User: An arginine sits between a tyrosine and another arginine on a strand of the Betalipothrixvirus conjugal transfer protein. How do mutations affect a 74-residue minibinder covering this site?

Target sequence: MDDRVYYLIKLLLYVAKQEKARVTPTKLQKIFFLLEKEKGIDLGLDFKPFIFGPSSDLLQDYVNKLVEMGEIEEKARGVRDVFTGFVIAYRRRYILKSEFTPNESDEEIMKFFKKWVRKSTDKILKYVYKKYPESFYHYPYRLFDPLFNSKKAKD

Starting binder: DEEMDSVEFSPDEIVAKIKQFRDSHAGRLNPDIRAIVDFMIDEVRMNLLDSDDVADGLTLISEYLLDGHGAAAQ

The two are predicted to dock like this:
Amino acid sequence: MDDRVYYLIKLLLYVAKQEKARVTPTKLQKIFFLLEKEKGIDLGLDFKPFIFGPSSDLLQDYVNKLVEMGEIEEKARGVRDVFTGFVIAYRRRYILKSEFTPNESDEEIMKFFKKWVRKSTDKILKYVYKKYPESFYHYPYRLFDPLFNSKKAKD
Amino acid sequence: DEEMDSVEFSPDEIVAKIKQFRDSHAGRLNPDIRAIVDFMIDEVRMNLLDSDDVADGLTLISEYLLDGHGAAAQ
């Protein structure tokens, strides 16, 4: 396991805590994808196309290890249908638990994380869909065009 | 809503929630969105989507319905 990836996951969660932002599995995956694609930082995460965009099993392994070691915590919450009030799914988020001090040399990465962690998941997905459509399965993403092109009801 | 420790959800449990959503919105789901919902059920059964993915997908569908793109709006 690469110590740099462990550090960067904790750095993302540190920035998220400062911004009072939630980091779900989807946000974590997309932000790390964008880190590799747009900042040119090669972490060897081997992102592959999936239905809701790029996903890395390796990144998930790093996250799972941090949870196992107690350095981060995983909490779940019901997502409710705004029309019915029924719980329609459960969504996780990650919380930094260990003491953590950012390296002074990572100011640019922290600025990048701040930019993305503040955005809602749908805005991140729409950006990735528009700029990196090859990261969505070709056949299903045509099926999903109505969702990714729809206007957001509110921010 | 209250947070809890993470729990594992079986594919069947996740499918049941998607079907509940689909049935609750039967008159509001145009064919394009119904196809997406049915596709998500298939993907969950193949272990290609988990609860977090479904949360994202159903949230996107809910936003689509709030924008007035549902049933007769097509």

Advisor: That arginine is the target's R91, facing the binder's third helix. All structures here are computed, so every effect on binding is a prediction rather than a measurement.

User: What does S51M/T59E/E63N/L65I do to the starting binder?

Advisor: It is predicted to stabilize the complex and becomes the current lead. In helix 3, M51 trades a hydrogen bond to the target's Y90 backbone for packing against A89 and Y90. E59 turns a hydrogen bond with the target's R91 into a salt bridge, N63 removes a negative charge near its D122, and I65 still touches its F83. Better charge matching may help, though no mutation is isolated.

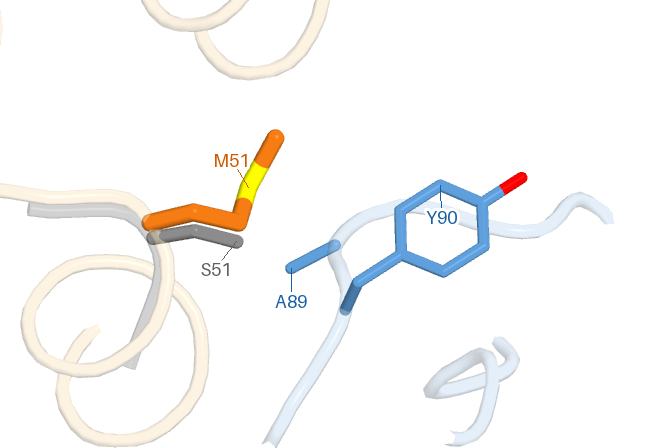
S51M beside the target's A89 and Y90, with the old side chain gray, the new one orange and target residues blue. In every panel, a dashed line is a polar contact in that particular model; the text goes by what most predictions agree on, which may be fewer bonds.

User: What about L48I/M51L/D52S/I61V on that lead?

Advisor: This mutant is predicted to destabilize the complex greatly and is dropped. The binder's D52 makes a salt bridge and a backbone hydrogen bond with the target's R92, and serine loses both, a plausible cause. L51 also loses the target's A89, while contacts at binder positions 48 and 61 change little.

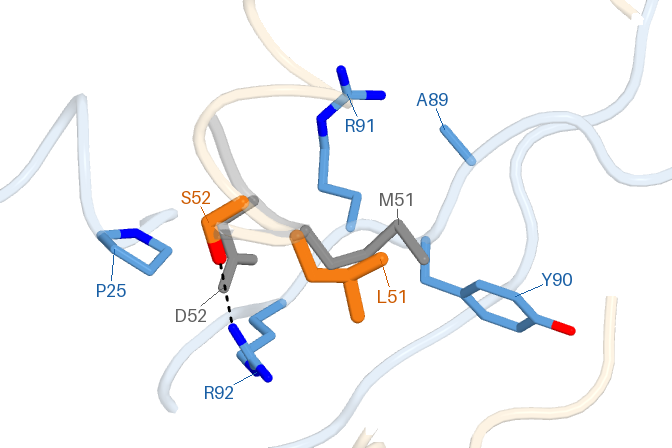
D52S and M51L with the target's P25, A89, Y90, R91 and R92.

User: And E3D/M4W/D32F/D56W?

Advisor: Strong destabilization is predicted, so the lead stays. In the binder's N-terminal loop, the shorter D3 loses salt bridges to the target's R22 and R93, and W4 loses backbone pairing with its A76. In helix 3, W56 gives up the hydrogen bond to the target's T26 and the salt bridge to R91, resting against T121 and L125 instead. F32 still touches the target's P146. The added bulk apparently cannot replace those polar links.

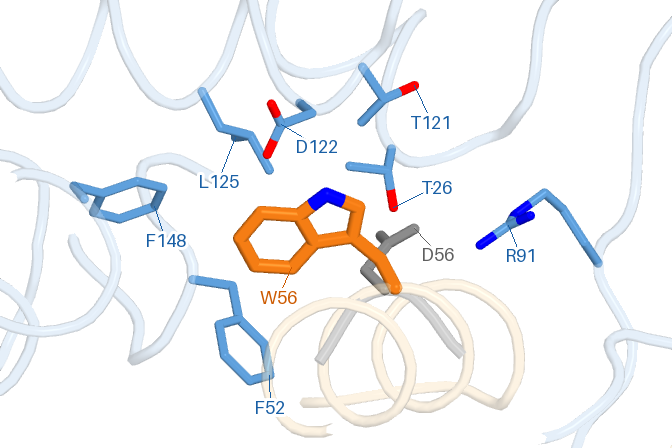
D56W among the target's T26, R91, T121 and L125.

User: How does K17F fare alone?

Advisor: Predicted stability is about unchanged, and the mutation is not kept. The helix 1 lysine hydrogen-bonds to the target's V87 backbone and touches I88. Phenylalanine loses that bond but lies against V87, I88 and Y90, which may be an even trade.

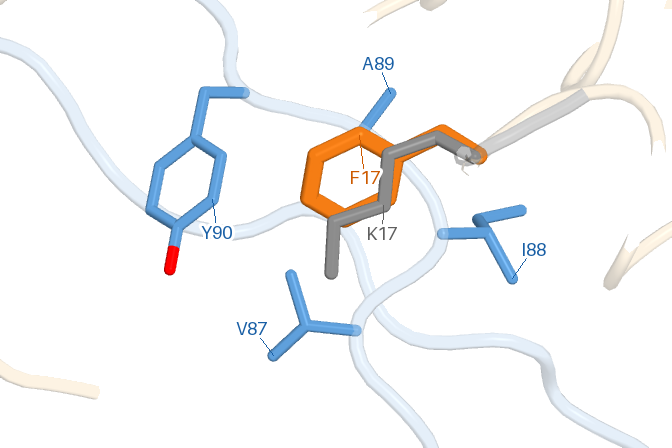
K17F beside the target's V87, I88, A89 and Y90.

User: What happens with F21R/F39W/L58R/I61L?

Advisor: It is predicted to destabilize the complex severely and is discarded. No reliable bound arrangement emerges, so the new contacts are unknown. In the lead, the binder's F21 and L58 both touch the target's I88, F39 meets its I51, L143 and F144, and I61 meets its L147. Arginines plausibly suit the nonpolar I88 poorly.

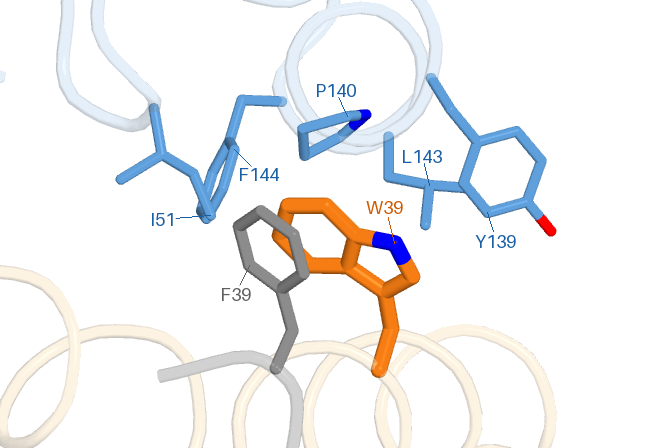
F39W with the target's I51, L143 and F144.

User: What is the outcome for E2D/F39L/D56Y/E59Q?

Advisor: The prediction is a much less stable complex, leaving the lead in place. The binder's Y56 and Q59 give up their salt bridges to the target's R91. Q59 keeps a hydrogen bond there, and Y56 finds the target's D122 while losing T26. L39 loses the target's L143 and F144, and D2 remains peripheral. Leaving R91 without its acidic partners is a likely cost.

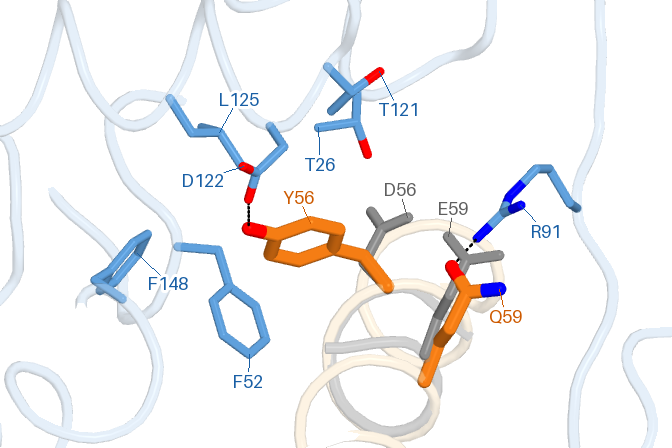
D56Y and E59Q with the target's T26, F52, R91, D122 and L125.

User: What does F9Y do?

Advisor: It is predicted to stabilize the complex, and this mutant becomes the current lead. Both rings, in the binder's N-terminal loop, lie against the target's Y90, and the hydroxyl shows no new bond. Elsewhere the binder gains contact with the target's V79 and F83 but loses some with F144 and R91. The contacts do not clearly explain the gain.

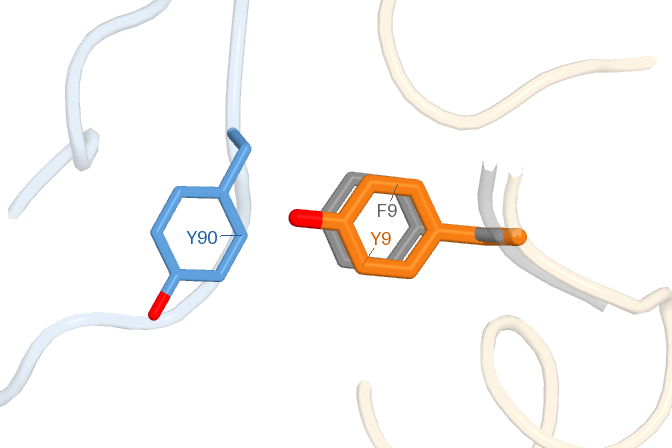
F9Y next to the target's Y90.

User: How about D1W/A55W/D56S/H69D?

Advisor: A large destabilization is predicted, with no dependable placement of the binder, so the lead holds. The mutations remove the acids that pair with the target's R80 and R91, and put tryptophan where the binder's small A55 fits against the target's V79 and R91. Lost charge pairs or crowding could be responsible. The binder's H69 only grazes the target to begin with.

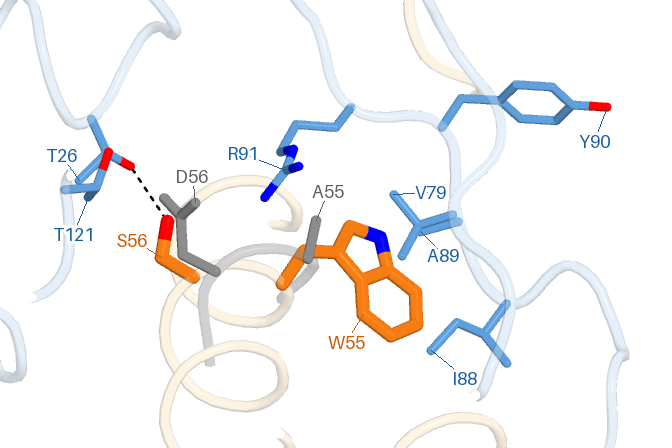
A55W and D56S with the target's T26, V79 and R91.

User: And E3L/A55L/L58I/E59Y?

Advisor: This combination is predicted to destabilize the complex and is not kept. The binder's L3 and Y59 lose salt bridges to the target's R93 and R91, respectively. L55 spreads onto the target's I88 and A89, and I58 still touches I88. The extra nonpolar contact seems insufficient to offset the lost charge pairs.

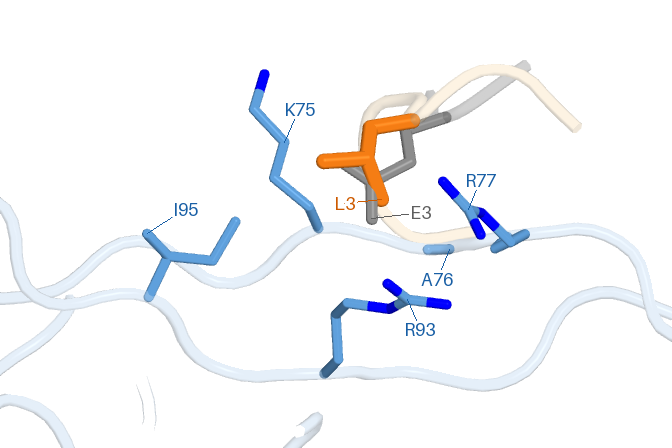
E3L beside the target's K75, R77 and R93.

User: What about E3W/F39L/D56Q/E59W?

Advisor: It is set aside, being predicted to destabilize the complex sharply. The binder's W3 lies across the target's R22, K75, R77 and R93 but cannot balance their charge. Q56 and W59 abandon the target's R91, and L39 loses its L143. Again, removing acids from a basic surface is the likely problem.

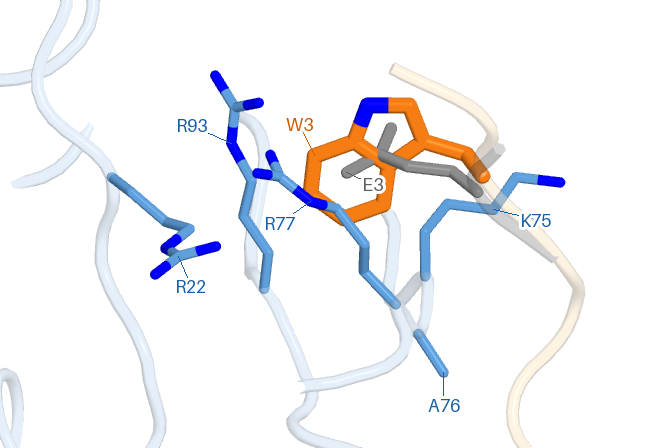
W3 of the E3W mutation among the target's R22, K75, A76, R77 and R93.

User: Where does M4P/L48R/D67A/H69G land?

Advisor: The modelled complex is destabilized, so the lead is unchanged. The binder's M4 pairs its backbone with the target's A76 and touches Y90. Proline, which lacks a backbone NH, loses that bond and only brushes both residues, and the neighboring D5 loses its salt bridge to the target's K75. Binder positions 48, 67 and 69 have little contact before or after, which suggests proline is the cause.

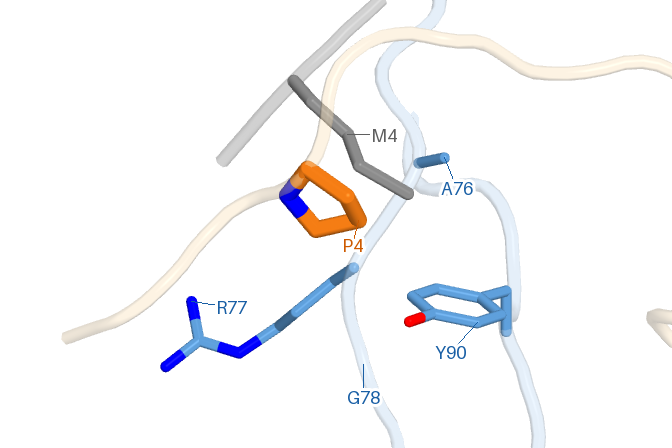
M4P with the target's A76, R77, G78 and Y90.

User: And M4R/S6A/H25N/D67A?

Advisor: No appreciable change in stability is predicted, and the lead stays. The binder's R4 preserves backbone pairing with the target's A76, suggesting that the backbone matters more here than the side chain. A6 loses a hydrogen bond to the target's E74, N25 keeps one to its D81 while losing F83, and A67 gains a backbone bond to its A153. These shifts may cancel.

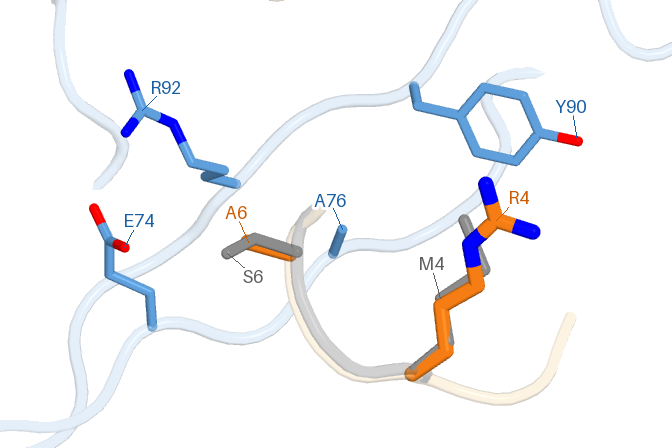
M4R and S6A with the target's E74, A76, Y90 and R92.

User: What does E2P/K17F/H25N/L48R give?

Advisor: It is predicted to stabilize the complex and takes over as the current lead. In this lead's predecessor, the binder's K17 only skims the target's V87, I88 and Y90, whereas F17 settles against them. N25 keeps the bond to the target's D81, and P2 and R48 make only light contact. The binder's D1 and Q20 gain hydrogen bonds with the target's R77 and V87. K17F alone is neutral on an earlier lead, so it cannot simply take the credit.

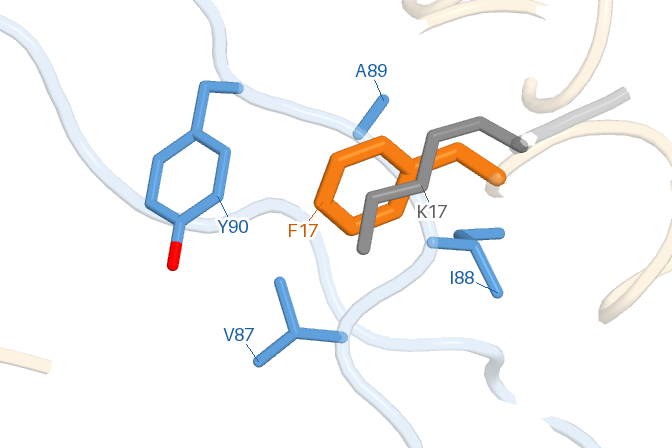
K17F with the target's V87, I88, A89 and Y90.

User: How does D5E/S6A/R28A/F39W compare?

Advisor: The complex is predicted to be heavily destabilized, and the mutant is dropped. The binder's E5 loses the salt bridge to the target's K75 despite keeping its charge, A6 loses the target's E74 and R92, and A28 loses its F83. In helix 2, W39 keeps the target's I51 but exchanges L143 and F144 for P140. The damage may be spread across these sites.

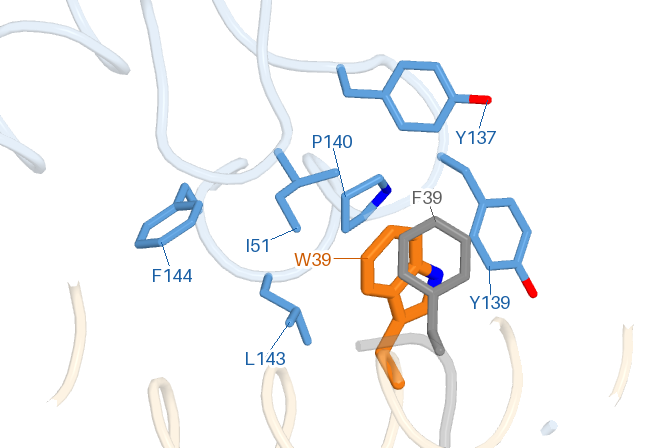
F39W among the target's I51, P140, L143 and F144.

User: What about Y64I?

Advisor: It is predicted to leave stability about the same and is not adopted. The helix 3 tyrosine touches the target's P146, L147 and S150, while isoleucine retains only L147. A nonpolar contact with that leucine may be enough.

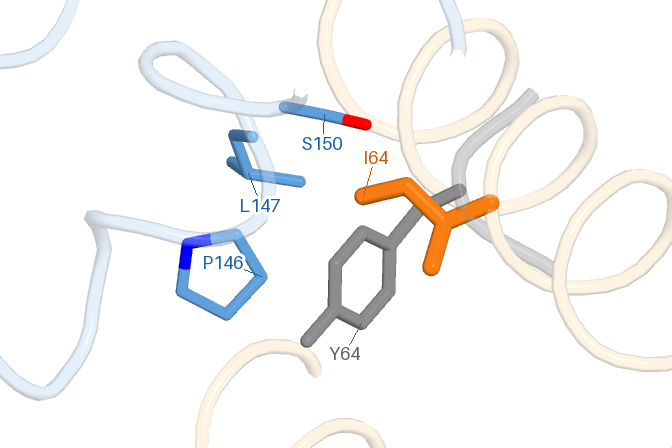
Y64I beside the target's P146, L147 and S150.

User: And F39L by itself?

Advisor: The predicted effect is roughly neutral, so the lead keeps phenylalanine. Leucine holds the target's L143 and F144 and swaps I51 for Y141, to which the binder's E43 gains a hydrogen bond. This suggests that the earlier mutants containing F39L suffer mainly from their other mutations.

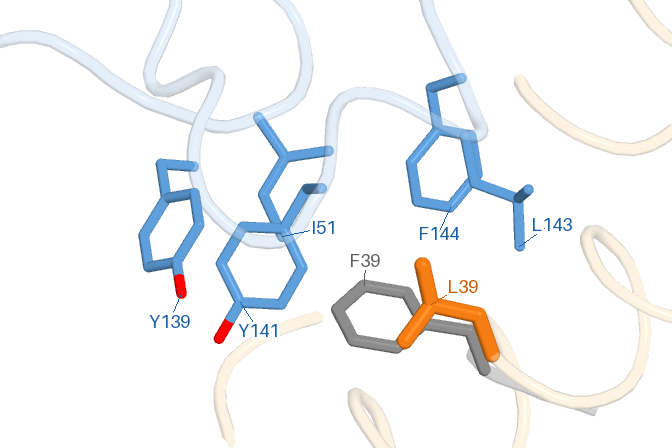
F39L with the target's I51, Y141, L143 and F144.

User: What does R48Y do?

Advisor: Computed stability hardly moves, and the lead retains arginine. This binder loop residue grazes the target's F50 and Y139, and tyrosine grazes only F50, so the position probably contributes little.

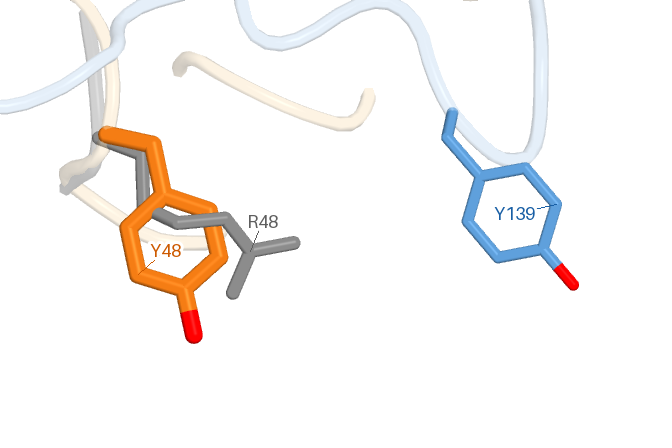
R48Y near the target's Y139.

User: Which design is best overall, and what does this target want?

Advisor: The best carries E2P/F9Y/K17F/H25N/L48R/S51M/T59E/E63N/L65I. It is predicted to form a far more stable complex than the starting binder, with a confidently modelled interface.

Final binder: DPEMDSVEYSPDEIVAFIKQFRDSNAGRLNPDIRAIVDFMIDEVRMNRLDMDDVADGLELISNYILDGHGAAAQ

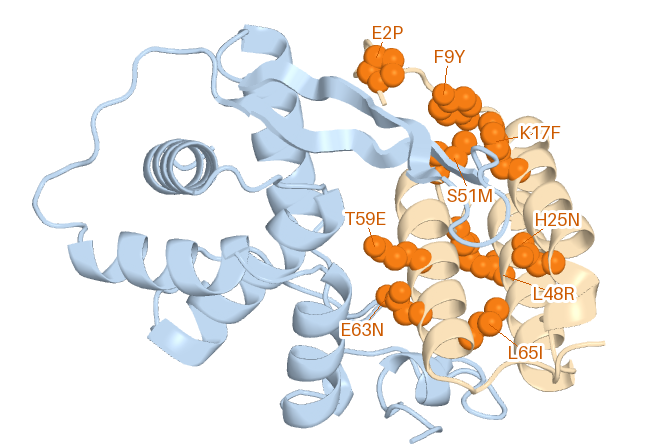
The whole final complex, with the target pale blue, the binder pale orange and side chains that differ from the start as orange spheres.

The predictions favor acids facing the target's basic residues: binder D56 and E59 at R91, D52 at R92, and D1, E3 and D5 at R80, R93 and K75. They also favor a residue at binder position 4 that can pair its backbone with the target's A76, and a neutral one at 63, near the target's D122.

Around those polar links, the favored design places Y9, F17, F21, M51 and L58 over the target's V87 to Y90 stretch, and nonpolar side chains at 36, 39, 61 and 64 against its L143, F144 and L147. Binder position 39 tolerates leucine, 64 tolerates isoleucine, and 48 appears permissive.

The predictions argue against replacing those acids with bulky or neutral residues, proline at binder position 4, tryptophan at 39 and arginines facing the target's I88. Those warnings come from combined mutations, so each is an inference.